# Shaping an antibody against a YokE-like PH domain

Our target is a YokE-like PH domain-containing protein from Clostridium: MYFLEDGIFIGNKFIEYIDIRSLDFIEEKNDVFIIKIYYIFLEKDFTVSYKINHDSKSKIEDYINSLSINVNINGE

Our starting binder is an antibody Fv: VH: QVQLVQSGAEVKKPGASVKVSCKASGYTSILQLTHWVRQAPGQGLEWMGYIILSRGKTKYNEKFKGKATMTSDTSASTAYMELSSLRSDDTAVYYCARPKQFQQPLAYWGQGTTVTVSS VL: DIVMTQSPSTLSASVGDRVTITCKASQSVSKYLAWYQQKPGKAPKLLISDASTLQSGVPSRFSGSGSGTEFTLTISSLQPDDFATYFCQQYFSRTLTFGQGTKLEIK

The site centers on target residues Glu16 to Arg21, where Tyr17 and Ile18 lie among charged side chains. Around them are Glu5 and Asp6, a patch from Ile40 to Asp45, and a stretch from Tyr63 to Asn70.

HC and LC mark the binder's heavy and light chains, each numbered sequentially; unmarked residues are the target's. Each step modifies the template, our best design so far. Every structure and outcome here is computed, and nothing is measured.

## Around Glu16 to Arg21

Step 1 is HC I30L/LC Y32R, and predicted affinity holds level. Neither residue at HC 30 makes a lasting contact. In CDR-L1, LC Arg32 rests against Arg21 as the tyrosine does, but brings two positive charges together, and LC Tyr91 loses its backbone hydrogen bond to Arg21. We keep the starting template.

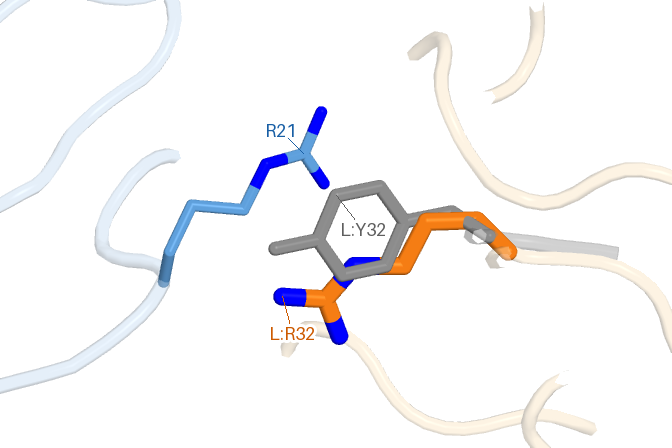
LC Y32R beside Arg21, with the old side chain gray, the new one orange and the target blue. Throughout, dashed lines are the polar contacts of just the one model drawn; the text goes by what most predictions agree on, which may be fewer bonds.

With step 2, HC Q103A/LC R94W, the modelled interface deteriorates. In the template, HC Gln103 in CDR-H3 hydrogen-bonds to Arg21 and the Ile18 backbone, while LC Arg94 in CDR-L3 forms salt bridges with Glu16 and Asp19. Neither replacement offers that chemistry, and the variant cannot be placed reliably.

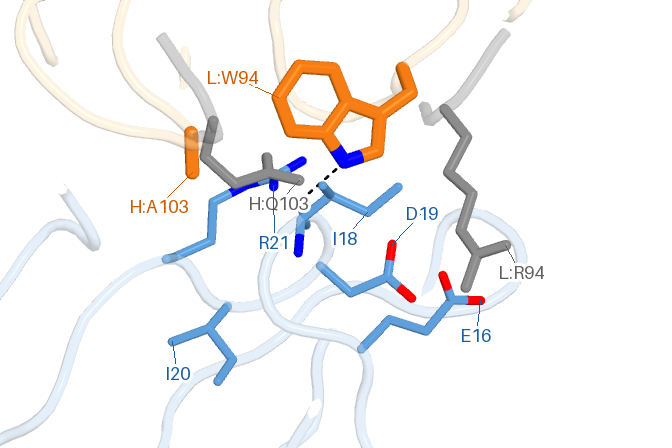
HC Q103A/LC R94W near Glu16, Ile18, Asp19 and Arg21.

Step 3 tries HC Q103S/LC R94W, and predicted affinity falls. Serine is polar but lacks glutamine's reach, and tryptophan again removes the charge facing Glu16 and Asp19. The binding arrangement is uncertain.

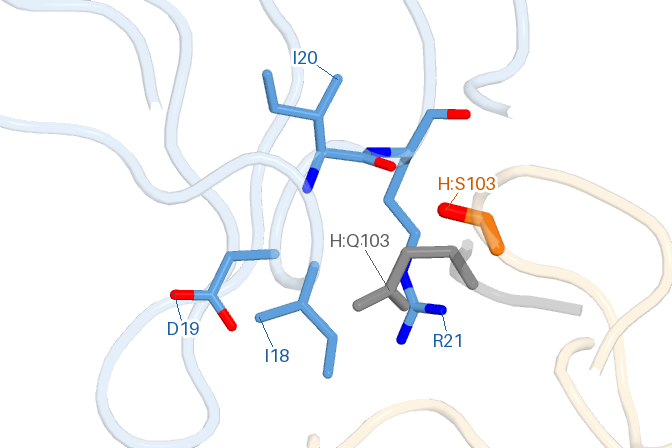
HC Q103S, overlaid on the template's pose, near Ile18 through Arg21.

Step 4, LC Y32D/F92D, also lowers predicted affinity. The original rings lie against Arg21 and against Ile40 and Glu43, respectively. Aspartates might suit Arg21, but they give up that packing and add negative charge near Glu43. Without a dependable pose, this remains an inference.

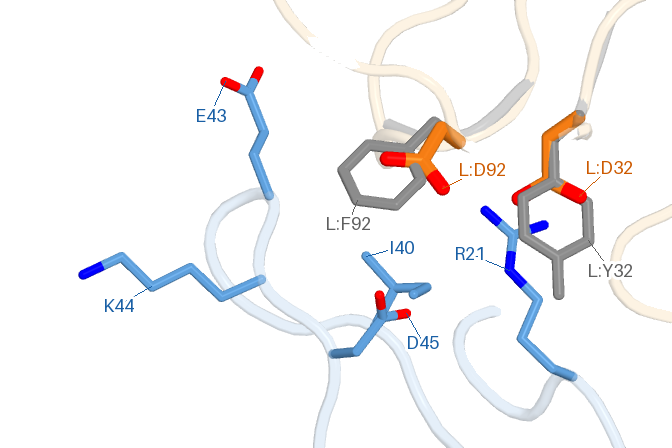
LC Y32D/F92D, overlaid on the template's pose, near Arg21, Ile40 and Glu43.

In step 5, HC R55T/Q103A leaves predicted affinity about unchanged, and the template stays. HC Thr55, in CDR-H2, touches Glu5 without arginine's salt bridges to Glu5 and Asp6. HC Ala103 touches Arg21 without glutamine's hydrogen bonds. Those bonds look dispensable, which casts suspicion on LC R94W in step 2.

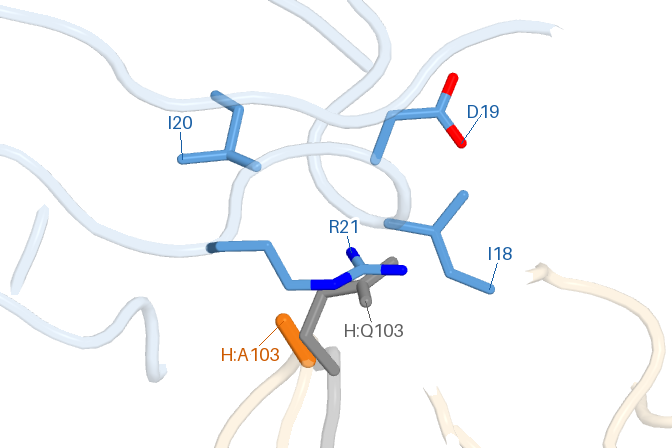
HC Q103A beside Ile18 through Arg21.

Step 6 brings HC Q103P/LC R94W, and the modelled interface deteriorates. Proline removes glutamine's hydrogen-bonding groups and constrains the loop, while tryptophan cannot replace the salt bridges. No trustworthy pose emerges.

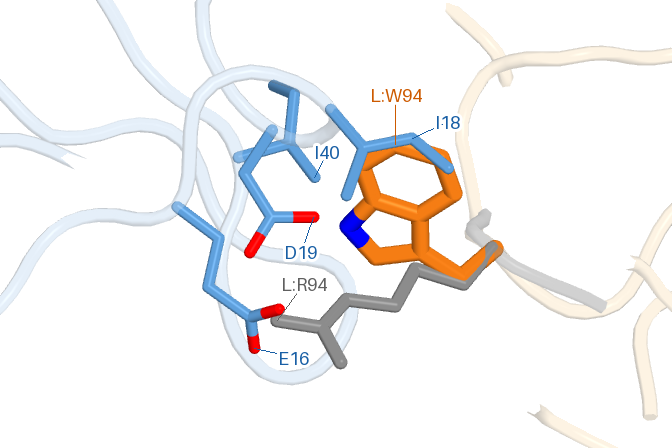
LC R94W, overlaid on the template's pose, near Glu16, Ile18 and Asp19.

For step 7, HC L33G/LC R94S, predicted affinity falls. Glycine removes a CDR-H1 side chain that covers Ile18, and serine offers no charge to Glu16 and Asp19. The pose is unresolved, and either loss could contribute.

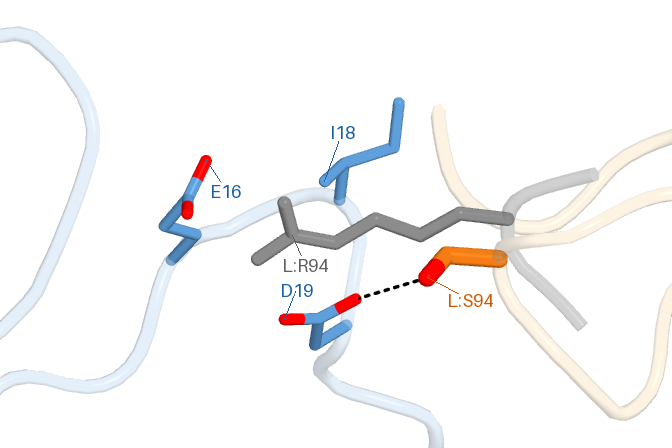
LC R94S with Glu16, Ile18 and Asp19.

Step 8 makes LC R94Y alone, and the modelled interface deteriorates. This single substitution is enough to leave the pose uncertain. Every neutral replacement so far goes with a poorer result, suggesting that arginine's pairing with the two acids anchors the complex.

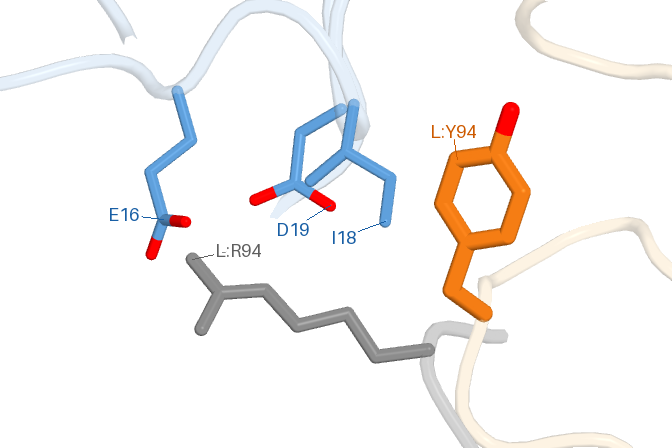
LC R94Y facing Glu16, Ile18 and Asp19.

## CDR-H1, Ile18 and the Glu43 patch

Step 9, HC L31M, makes little difference to predicted affinity. The leucine only grazes Leu67 and Ser68, and the more flexible methionine finds no consistent partner.

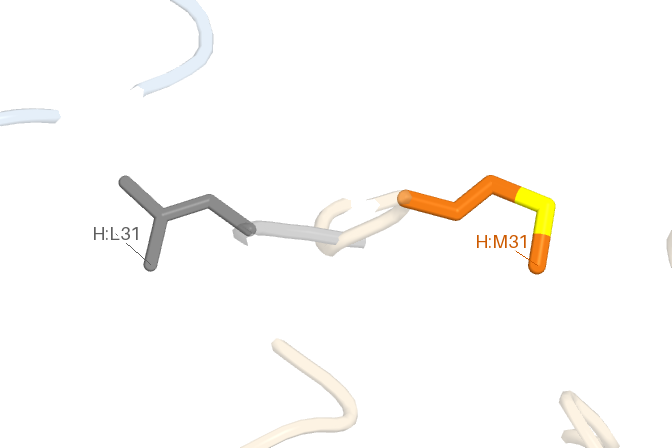
HC L31M, with the old binder overlaid on the new pose and no target residue near enough to draw.

After step 10, HC L33I/Y50F, predicted affinity is much the same. Both positions still contact Ile18, although the salt bridge from HC Lys57 to Asp6 is lost. Hydrophobic cover seems to matter more here than the tyrosine hydroxyl.

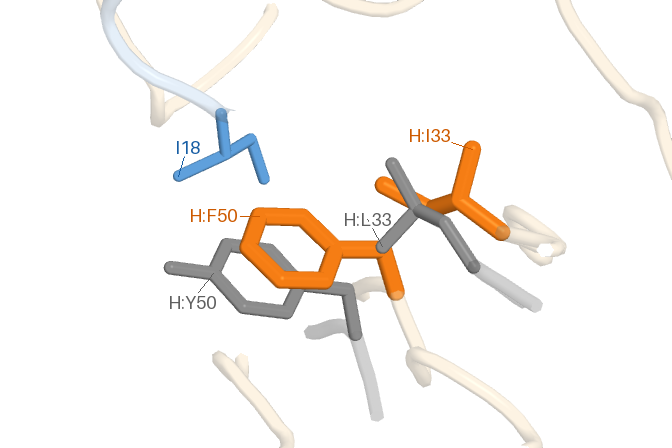
HC L33I/Y50F around Ile18.

Step 11 is LC F92D/S93Y, and the modelled interface is about as good as before. LC Asp92 keeps the backbone hydrogen bond to Arg21 and adds a salt bridge. LC Tyr93 gives up serine's hydrogen bond to Glu43 but takes over phenylalanine's packing against Ile40 and Glu43. Gains and losses plausibly cancel, and our template is still the starting design.

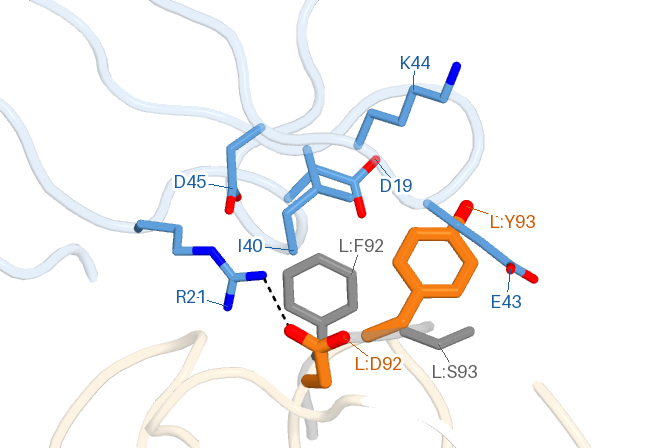
LC F92D/S93Y among Arg21, Ile40 and Glu43.

## CDR-H3 and the Ser68 loop

Step 12 introduces HC Q101K/F102W, and predicted affinity rises. HC Lys101 stays against Ser68 and gains a hydrogen bond to Asn70. HC Trp102 retains phenylalanine's contacts with Tyr17, Ile18 and Ile69 and its backbone pairing with Ser68, adding a hydrogen bond to the Leu67 backbone. Either new bond may help; both substitutions enter the template.

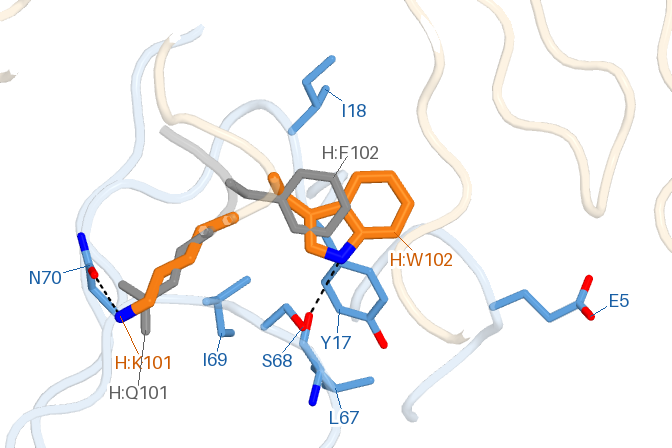
HC Q101K/F102W with Tyr17, Ile18 and Leu67 through Asn70.

With step 13, HC K101Y/Q103L, the modelled interface deteriorates. HC Tyr101 lies along Ser68 to Asn70 but loses lysine's hydrogen bond. HC Leu103 contacts Ile18, Asp19 and Arg21, without the bonds glutamine makes to Ile20 and Arg21 in this template. Hydrophobic bulk may suit these partly polar surroundings poorly, and we keep neither substitution.

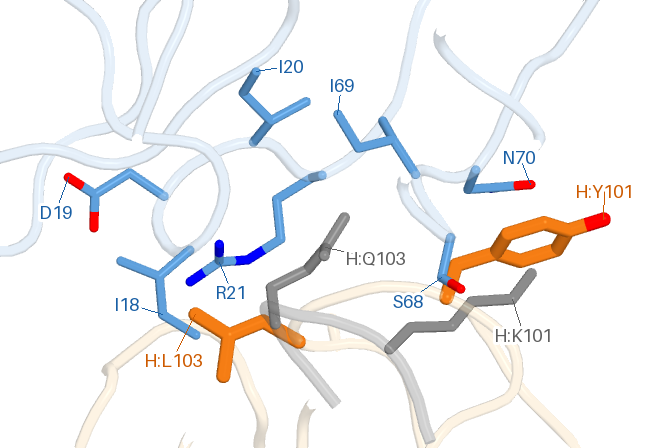
HC K101Y/Q103L near Asp19, Arg21, Ser68 and Asn70.

Step 14 combines HC W102L/LC F92R, and the modelled interface improves. The smaller HC Leu102 keeps Tyr17 and the Ser68 backbone pairing while shedding tryptophan's other contacts. CDR-H1 now engages: HC Ile30 pairs backbones with Ser66, and HC Leu31 meets Tyr17 and Leu67. LC Arg92 trades packing against Ile40 and Glu43 for a salt bridge with Asp45, despite the positive Arg21 nearby. Both carry forward, though this step cannot divide the credit.

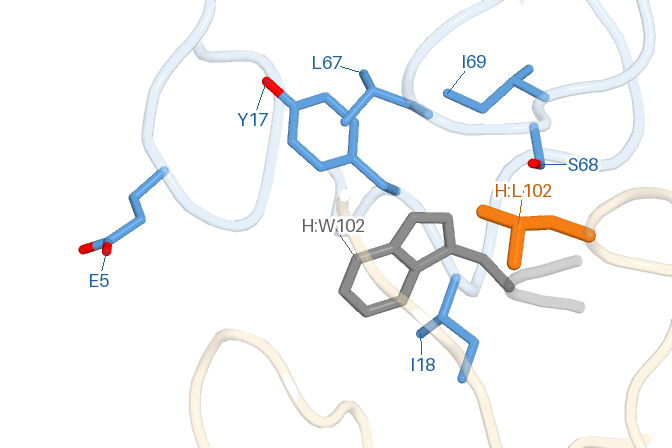
HC W102L near Tyr17, Ile18, Leu67 and Ser68.

## The heavy-chain face, from Glu5 to Asn70

In step 15, HC R55T alone raises predicted affinity and joins the template. By now HC Arg55 touches Glu5 and Asp6 without salt bridges, and compact threonine preserves both contacts. Elsewhere, HC Gln104 and the HC Leu102 backbone gain hydrogen bonds to Asn70, so the benefit may be indirect.

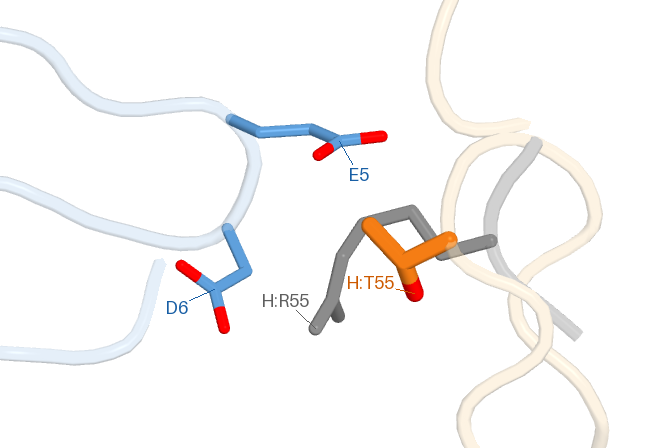
HC R55T next to Glu5 and Asp6.

Step 16 is HC L102W, and predicted affinity falls sharply. Tryptophan regains Ile18, Ile69 and the Leu67 hydrogen bond, but the backbone bond to Asn70 disappears. HC Ile30 also loses Tyr63 and Ser66, and HC Leu31 loses Tyr17. The large ring, acceptable in step 12, probably interferes with the closer fit CDR-H1 has since acquired. Leucine stays.

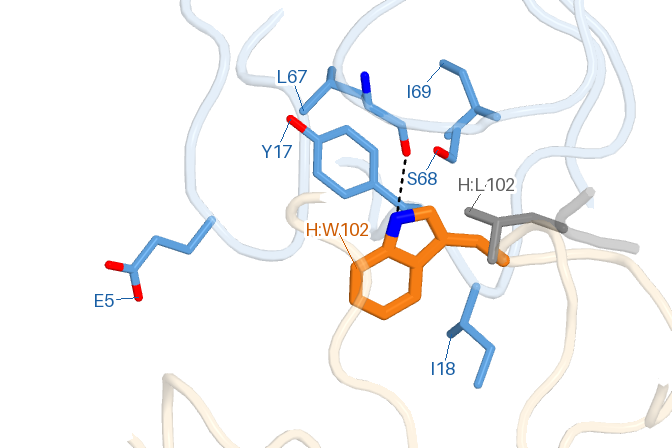
HC L102W among Tyr17, Ile18, Leu67 and Ile69.

For step 17, HC S29D/Y50D, the modelled interface deteriorates. HC Asp29 preserves serine's hydrogen bond to Ser68, but HC Asp50 no longer covers Ile18. The bridge from LC Arg94 to Glu16 and the hydrogen bonds to Asn70 also vanish. A carboxylate facing hydrophobic Ile18 is the likelier problem, though it is not tested alone. The template stands.

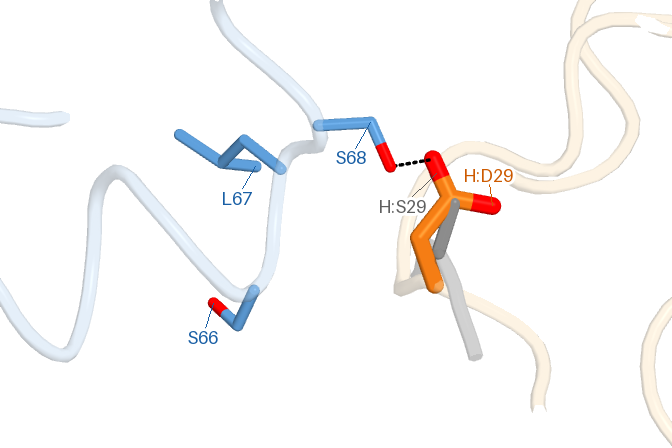
HC S29D beside Ser66, Leu67 and Ser68.

Step 18 makes HC Q103A/Q104D, and predicted affinity rises. HC Ala103 gives up hydrogen bonds to Ile18 and Arg21, still touches Arg21, and bonds to Asn70 through its backbone, as HC Leu102 ceases to. HC Asp104 keeps glutamine's hydrogen bond to Asn70, now with a charged acceptor. LC Tyr91 regains its bond to Arg21, and LC Arg92 adds a salt bridge with Glu43. Together, the shorter side chains may let both chains settle better, and we keep the pair.

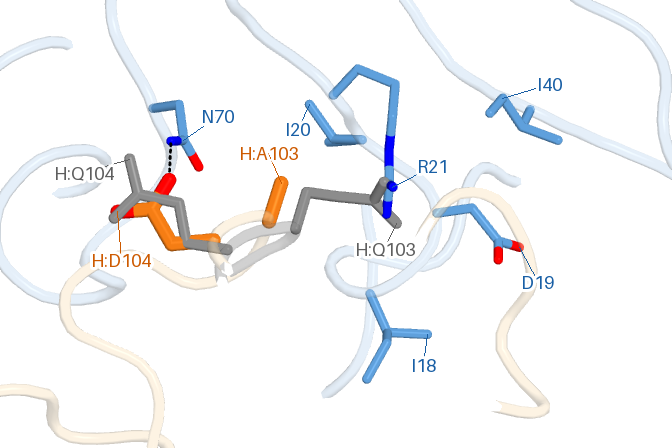
HC Q103A/Q104D with Ile18, Arg21 and Asn70.

## The whole interface

The best design carries HC R55T/Q101K/F102L/Q103A/Q104D and LC F92R. Its predicted affinity is far above that of the start, and its interface is modelled with confidence.

Its sequence is: VH: QVQLVQSGAEVKKPGASVKVSCKASGYTSILQLTHWVRQAPGQGLEWMGYIILSTGKTKYNEKFKGKATMTSDTSASTAYMELSSLRSDDTAVYYCARPKKLADPLAYWGQGTTVTVSS VL: DIVMTQSPSTLSASVGDRVTITCKASQSVSKYLAWYQQKPGKAPKLLISDASTLQSGVPSRFSGSGSGTEFTLTISSLQPDDFATYFCQQYRSRTLTFGQGTKLEIK

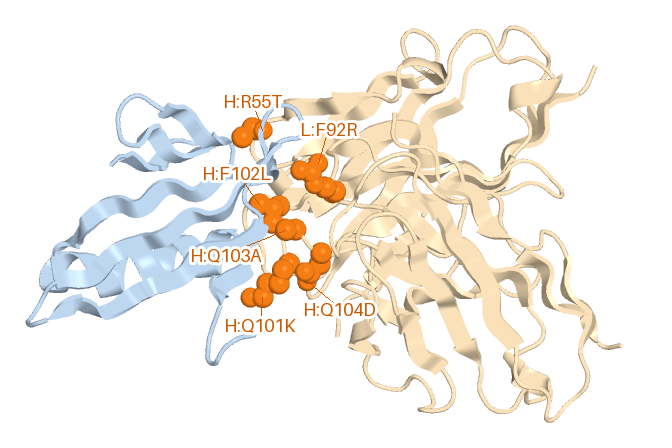
The final complex, with the target pale blue, the binder pale orange and side chains that differ from the start as orange spheres.

So what does this target want? On the light chain, the predictions favor positive charge facing its acids: above all LC Arg94 at Glu16 and Asp19, and, on less direct evidence, LC Arg92 at Glu43 and Asp45. LC Tyr32 and the LC Tyr91 backbone hold Arg21.

Around Tyr17 and Ile18, they favor hydrophobic side chains: aliphatic at HC 31 and 33, aromatic at HC 50, and leucine at HC 102. Along Ser66 to Asn70, they favor backbone hydrogen bonds from HC 30, 102 and 103, supported by HC Lys101 and Asp104. Small residues suit HC 55 and 103 in the later templates, although the same pair makes little difference at the start.

The predictions disfavor neutral replacements for LC Arg94, and tryptophan at HC 102 once CDR-H1 is engaged. Paired substitutions also caution against uncovering Ile18, placing aspartates at both LC 32 and 92, or adding hydrophobic bulk at HC 101 and 103 together.